# A nanobody against a glutathione transferase

## The starting design

The target is a glutathione transferase from Adineta steineri, or possibly one domain of it.

Target sequence: MGKTPTEDAYIMMLCEQAHDFRLKTYEVFYGPEGTTKERRKNFADKVISEELKKFDDYFGKHKTKFAVGDHPTVADFQLYEYIDAGLAIDEEHTLINKLPNVKQFMKTIRELPRVGDYITKAHAQLPLNAKMAQFAGQVLEQK

Starting nanobody: DVQLVESGGGLVQPGGSLRLSCAASESIASVLILAWYRQGPGEQRELVAVITSSGSTRYADSVKGRFTISRDNAKNMVYLLMSNLRPEDTAVYYCNRGLDGPWGQGTQVTVSS

Here is the predicted structure of the unmutated complex.
């Protein structure tokens, strides 16, 4: 929940963008773009990279510690979860080195005192790994 | 550094329509969220409409159903189509890529009979 109606609108829009990004990852996890190493690499280099650059631009332009404001919101945790899944599609783990603001955002959320426990509990309660199981389960789940 | 320049404002009668334009100095294809704000006389700046790179939109309750935000990445433009305008829509309108400044000069919309 934000402090103002403007912040609330941005939180909601960011959650929608995180969800839209998650749906694009399904082309790899459950769809045809995950069927070969070449398809996975091409999808990572073109689709995932392009979408992550949009988040990188957003994080780089705002002066706040979190996606909206100076306190964590649901937008931060959804962005973290879905960006992490998208980064896993890049099997060489090289895209993150081109995304400094995403890299810093992911570090910020991961290092919150209680968030490590929350992220672990959320992954256990959400069937993300089950939705990823058929193609990428072993390799991508190890994150 | 993307600069955003607003235009298209003017004097219009109640019930009229205007289309505001926001020209970007560089590509907006990678800009995740673009928004229109307005500031009426003696009031704080408020969010009017937001559009994402995927085309999702949200509107302030006061303008919902009357205003339409759109973006044209090929032309580096953001638009605000305003219809059924009311005197309370009188404000300086600003385009922005975030929650905070910097703000441009804006474009004045005056709705008066």
């Amino acid at each position: 929940m934000g402090k103002t109606p403007t912040e609330d609108a941005y939180i909601m829009m960011l959650c929608e963008q995180a969800h839209d990004f998650r749906l694009k990852t399904y082309e790899v996890f459950y769809g045809p773009e995950g069927t070969t190493k070449e398809r996975r690499k091409n999808f990572a280099d073109k689709v995932i990279s392009e979408e992550l650059k949009k988040f990188d631009d957003y994080f780089g332009k705002h002066k706040t510690k979190f996606a909206v404001g100076d306190h964590p919101t649901v937008a931060d945790f959804q962005l973290y979860e879905y960006i992490d899944a998208g980064l896993a599609i890049d099997e060489e783990h090289t895209l993150i080195n081109k995304l400094p603001n995403v890299k810093q955002f992911m570090k910020t959320i991961r290092e919150l005192p209680r968030v490590g426990d929350y992220i672990t509990k959320a992954h256990a309660q959400l069937p993300l790994n089950a939705k990823m199981a058929q193609f990428a389960g072993q390799v991508l789940e190890q994150k | 550094d993307v600069q955003l320049v607003e235009s298209g404002g003017g004097l219009v009668q109640p019930g009229g329509s205007l289309r505001l334009s926001c020209a970007a100095s560089e590509s907006i294809a990678s800009v995740l969220i673009l928004a229109w704000y307005r500031q009426g006389p003696g009031e704080q700046r408020e969010l009017v409409a937001v559009i994402t790179s995927s085309g999702s939109t949200r509107y302030a309750d006061s303008v919902k159903g009357r205003f339409t935000i759109s973006r044209d990445n090929a032309k580096n433009m953001v638009y605000l189509l305003m219809s059924n305008l009311r005197p309370e829509d009188t404000a300086v309108y600003y385009c922005n890529r975030g929650l905070d400044g910097p703000w441009g000069q804006g474009t004045q919309v005056t709705v008066s009979s």

The nanobody lies across two helical stretches of the target. Its CDR1 reaches both, from target Tyr10 and Gln17 to Lys54 and Phe55. CDR2 covers target Met13 and Gln17, while CDR3 extends toward target Asp57 and the loop bearing His62.

All structures and outcomes here are model predictions, untested by experiment. Numbering is sequential along each chain. Mutations are always in the binder, and each variant is compared with the reference, the best design so far.

## R58H

Binder Arg58, in CDR2, rests on target Met12 and Met13. The binder with R58H is predicted to be a far weaker hit than the reference. No reliable pose emerges, so contacts cannot explain the loss.

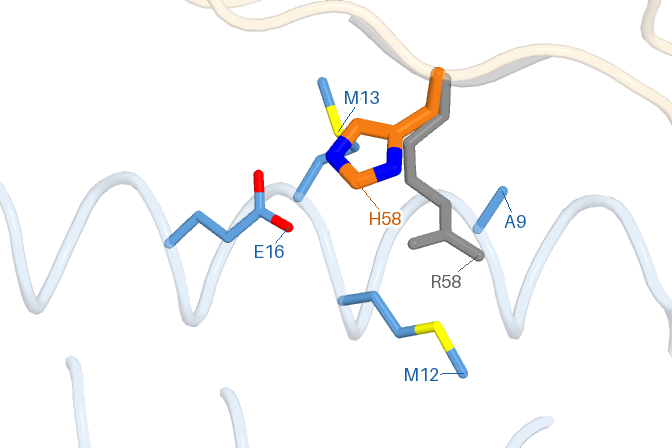
R58H overlaid on the reference pose near target Met12 and Met13, with the old side chain gray, the new one orange and target residues blue. Throughout, dashed lines are the polar contacts of just the one model drawn; the text counts only contacts that most of the models share.

## S53A

Binder Ser53, in CDR2, lies against target Lys54. For the S53A variant, the interface is predicted to bind about the same. Alanine keeps that contact, suggesting that the hydroxyl adds little.

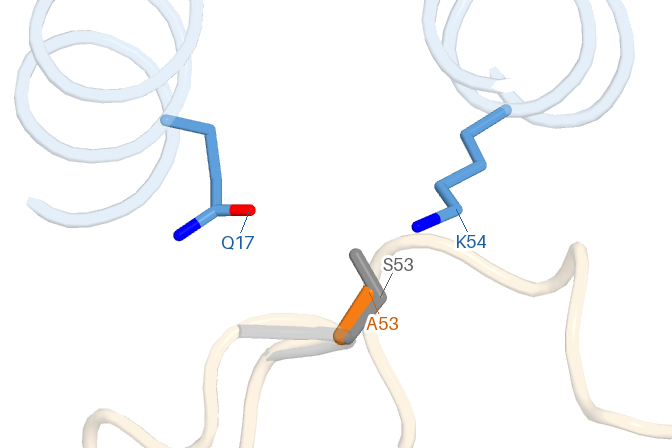
S53A with target Gln17 and Lys54.

## T52L

Binder Thr52, in CDR2, touches target Met13 and Gln17 and hydrogen-bonds to the latter. Should T52L be adopted, the target is expected to be held more weakly. Leucine keeps both neighbors and adds target Glu16, but cannot form the hydrogen bond, a likely cost. Binder Leu99 also stops packing against target His62.

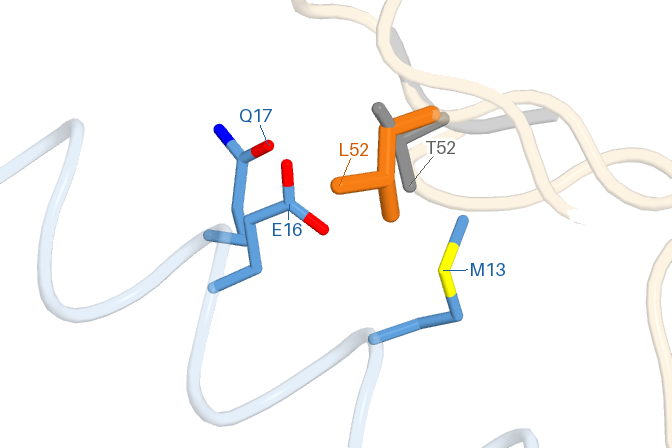
T52L with target Met13, Glu16 and Gln17.

## S30N

Binder Ser30, in CDR1, only grazes target Lys53, Lys54 and Asp57. With S30N, the binder is a stronger predicted hit and becomes the reference. Asparagine also brushes target Glu50. An amide may suit this charged edge, but such faint contacts do not explain the gain.

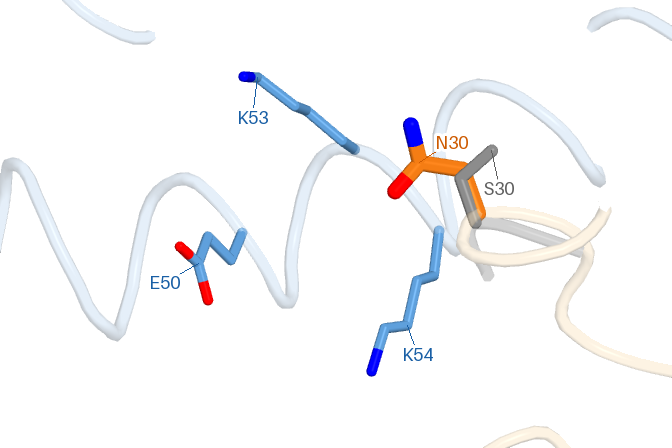
S30N with target Glu50, Lys53 and Lys54.

## S53A and G101D

Binder Ser53 touches target Lys54, while Gly101, in CDR3, makes a backbone hydrogen bond to target Lys61. With both mutations, the interface is predicted to bind far worse.

Ala53 keeps its contact, but Asp101 only skims Lys61. Binder Asp100 gains a hydrogen bond to the target Lys63 backbone, and binder Gly98 loses its bond to target Tyr10. Since S53A alone was neutral earlier, suspicion falls on G101D: the loop may need glycine's flexibility.

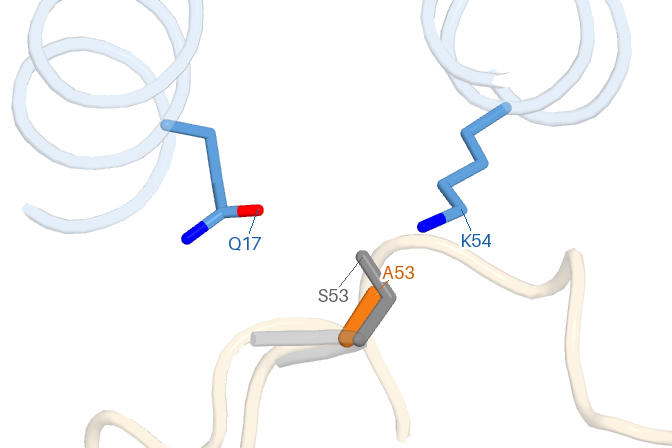
S53A with target Gln17 and Lys54.

## L32I and T52N

Binder Leu32, in CDR1, contacts target Gln17, Lys54, Phe55 and Tyr58, while Thr52 sits on target Met13 and hydrogen-bonds to Gln17. Should both mutations be adopted, the target is predicted to be held more tightly, so this variant becomes the reference.

Ile32 gives up only Tyr58. Asn52 still touches Met13 and now hydrogen-bonds to its backbone instead of to Gln17. Binder Asn30, Ile33 and Tyr37 gain packing on target Lys54, Met13 and Thr6, respectively, while binder Ser53 and Leu99 lose packing on target Lys54 and His62. The interface may seat better overall, but neither mutation can be credited separately.

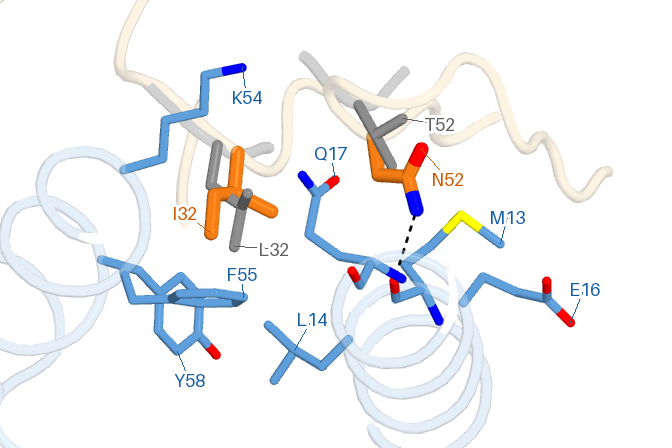
L32I and T52N with target Met13, Gln17, Lys54, Phe55 and Tyr58.

## I33L and R58H

Binder Ile33, in CDR1, nestles against target Tyr10, Met13 and Leu14, and Arg58 covers target Met12 and Met13. The doubly mutated binder is predicted to be a comparable hit, and the reference stays.

Leu33 adds target Tyr58 and His58 adds target Ala9, while binder Asn52 loses its packing on Met13. Histidine's effect thus seems to depend on context, though whether I33L or the earlier mutations accommodate it is unclear.

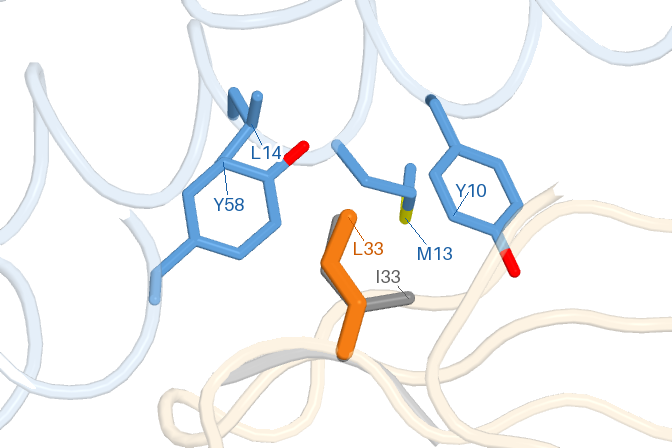
I33L with target Tyr10, Met13, Leu14 and Tyr58.

## S56R

Binder Ser56, in CDR2, touches target Met13 and Glu16. For the S56R variant, modelled binding is essentially unchanged. Arginine keeps Glu16 and forms a salt bridge with target Asp20, but leaves Met13, and binder Ser54 loses its backbone hydrogen bond to target Gln17. The gain and losses may cancel.

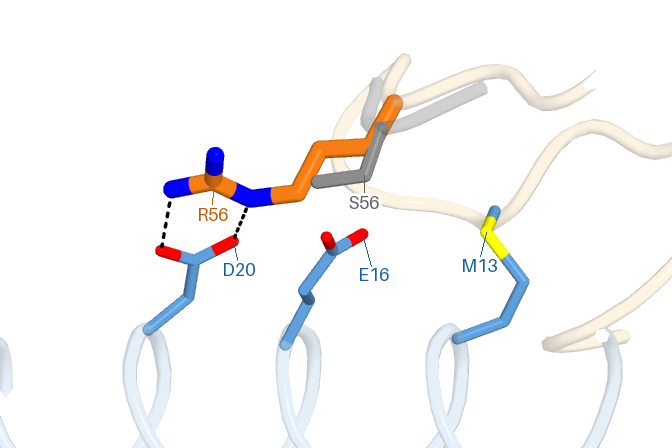
S56R with target Met13, Glu16 and Asp20.

## N52Q

Binder Asn52 lies against target Met13 and hydrogen-bonds to its backbone. Should N52Q be adopted, the target is expected to be held far more weakly.

Glutamine instead touches target Met12 and hydrogen-bonds to Glu16. The pose shifts, and binder Ser53 and Ser54 lose their bonds to target Gln17. One extra methylene probably carries the amide too far for this site.

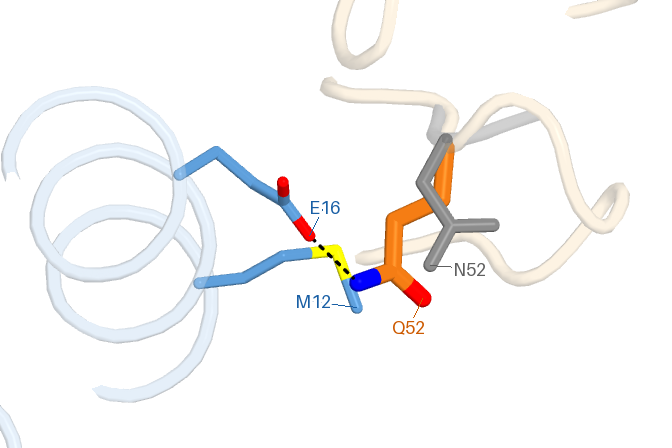
N52Q with target Met12 and Glu16, the old binder overlaid on the variant's pose.

## S54A

Binder Ser54, in CDR2, touches target Asp20 and hydrogen-bonds through its backbone to target Gln17. The binder with S54A is a weaker predicted hit. Alanine finds no lasting contact, and the pose changes. Although alanine has the same backbone groups, serine's polar side chain may help position the loop beside Asp20.

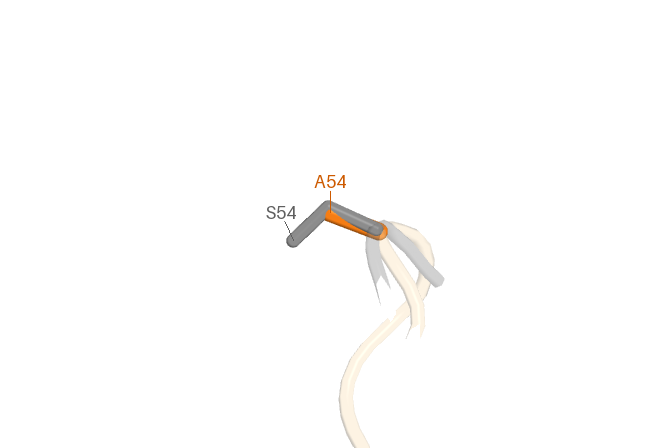
S54A, the old binder overlaid on the variant's pose, with no target residue near enough to draw.

## G98Y

Binder Gly98, in CDR3, makes a backbone hydrogen bond to target Tyr10. For the G98Y variant, the interface is predicted to bind worse. The binder sits differently, with the new tyrosine merely brushing target Met13, Gln17 and Lys54. The original approach to Tyr10 probably leaves no room for a ring.

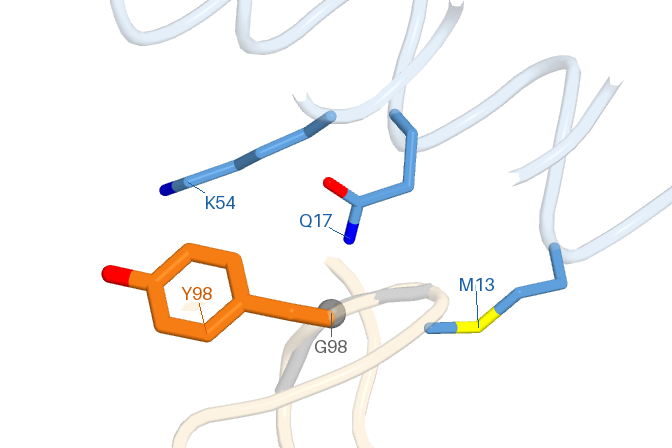
G98Y with target Met13, Gln17 and Lys54, the old binder overlaid on the variant's pose.

## S54A and R58H

Binder Ser54 contacts target Gln17 and Asp20, and Arg58 contacts target Met12 and Met13. With both replaced, the predicted hold on the target weakens. In an altered pose, Ala54 has no stable partner and His58 lies against target Asp8, Ala9 and Met12. S54A alone behaves similarly and could account for the loss.

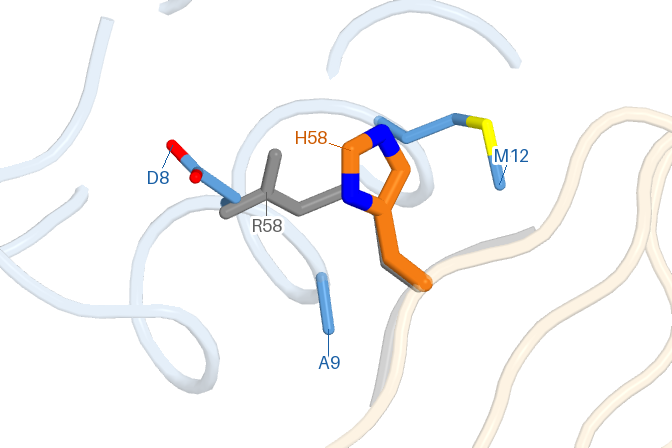
R58H with target Asp8, Ala9 and Met12, the old binder overlaid on the variant's pose.

## V31I and S54A

Binder Val31, in CDR1, grazes target Asp57, while Ser54 meets target Gln17 and Asp20. The binder with both mutations is predicted to be a weaker hit. The pose changes, and neither new residue keeps a contact. The extra bulk at position 31 apparently fails to offset S54A.

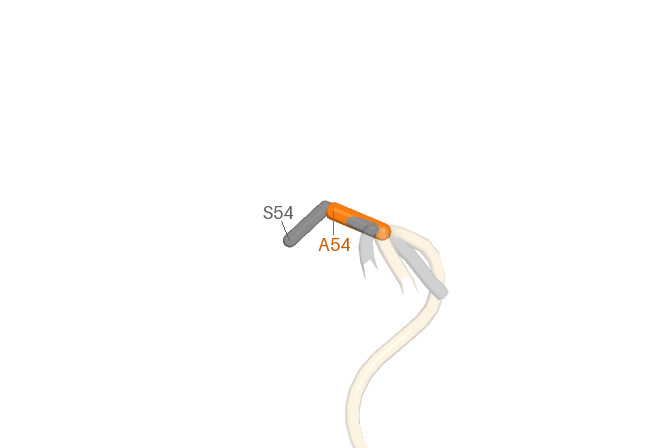
S54A, the old binder overlaid on the variant's pose, with no target residue within drawing range.

## S53A and S56N

In the current reference, binder Ser53 hydrogen-bonds to target Gln17 through both backbone and side chain, and Ser56 touches target Met13 and Glu16. For this variant, the interface is predicted to bind much as before.

Ala53 keeps the backbone bond, while Asn56 retains its neighbors and adds a hydrogen bond to target Asp20. Either the hydroxyl at 53 matters little, as the single mutation suggested, or the new bond compensates.

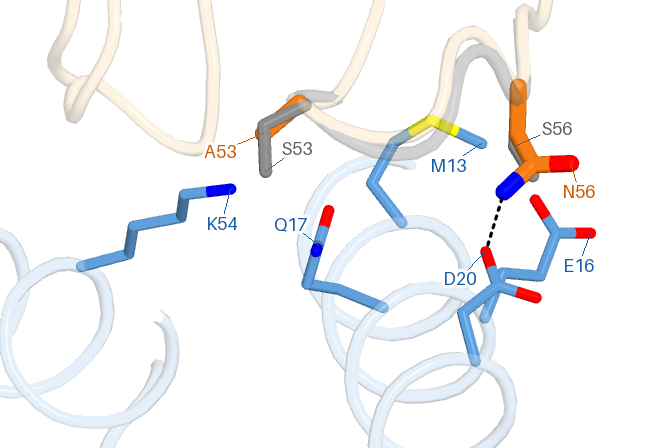
S53A and S56N with target Met13, Glu16, Gln17 and Asp20.

## S54A and S56N

Binder Ser54 sits by target Gln17 and Asp20, and Ser56 by target Met13 and Glu16. Should both mutations be adopted, the target is expected to be held more weakly. In a changed pose, Ala54 loses its contacts and Asn56 only skims target Met12. The bond from Asn56 to Asp20 seems to require the loop placement that Ser54 supports.

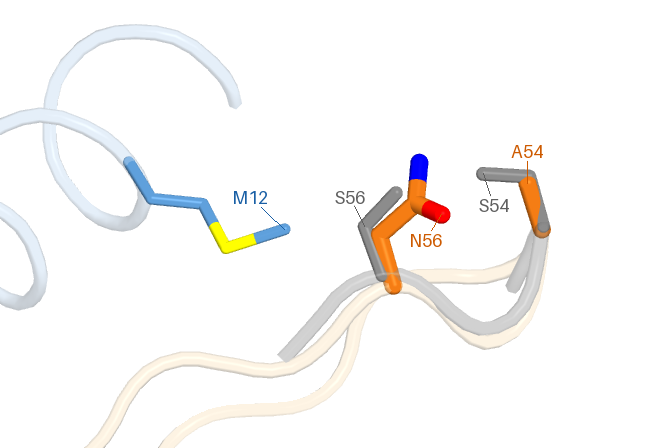
S54A and S56N with target Met12, the old binder overlaid on the variant's pose.

## L99D

Binder Leu99, in CDR3, lies against target Thr6, Glu7 and Tyr10. The binder with L99D is a comparable predicted hit, so the reference stays. Aspartate keeps only Thr6. Binder Ile33 gains target Tyr58, while binder Tyr37 stops packing on Thr6. Leucine's hydrophobic contacts appear to contribute little.

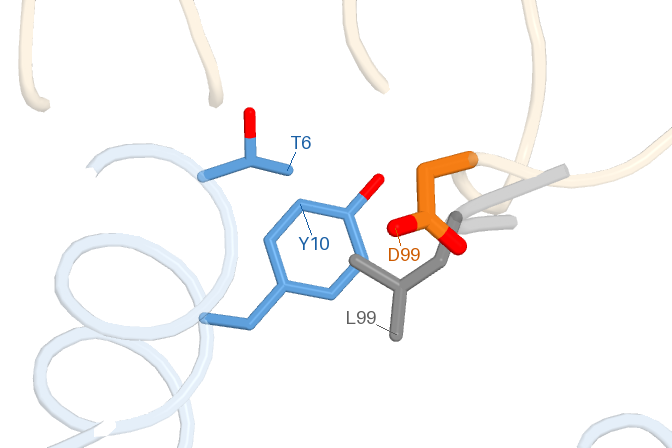
L99D with target Thr6 and Tyr10, the old binder overlaid on the variant's pose.

## The final design

The best design carries S30N, L32I and T52N. It is predicted to bind better than the start, with a confidently modelled interface.

Final nanobody: DVQLVESGGGLVQPGGSLRLSCAASESIANVIILAWYRQGPGEQRELVAVINSSGSTRYADSVKGRFTISRDNAKNMVYLLMSNLRPEDTAVYYCNRGLDGPWGQGTQVTVSS

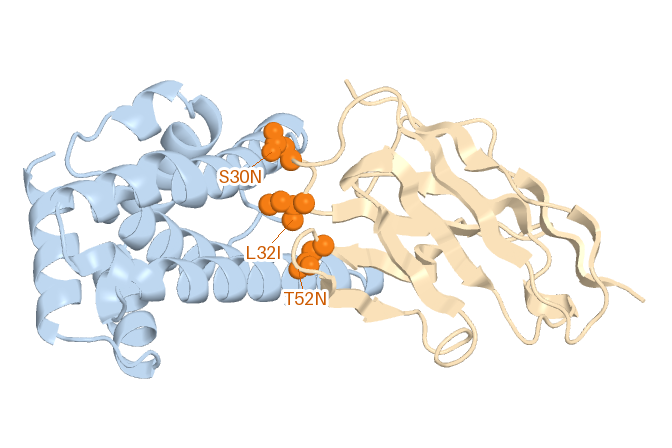
The final complex, with the target pale blue, the binder pale orange and side chains that differ from the start as orange spheres.

## What this target wants

The predictions favor hydrophobic packing beside a precisely placed polar loop. Binder Ile32 and Ile33 cover target Phe55, Tyr10, Met13 and Leu14. CDR2 does best with a short polar residue at 52, asparagine in the best design, and serine at 54, supporting hydrogen bonds to target Met13 and Gln17.

Asparagine is favored at binder position 30, and glycine at 98 and probably 101. Binder Tyr37 hydrogen-bonds to target Tyr10, while binder Arg97 and Asp1 form salt bridges with target Asp57 and Lys61, though none was varied. Binder positions 53, 56 and 99 tolerate the substitutions tried, and new bonds from 56 to target Asp20 bring no evident benefit.

The predictions argue against leucine or glutamine at binder position 52, alanine at 54, tyrosine at 98 and probably aspartate at 101. Arginine is the safer choice at 58, where histidine is tolerated only in some contexts.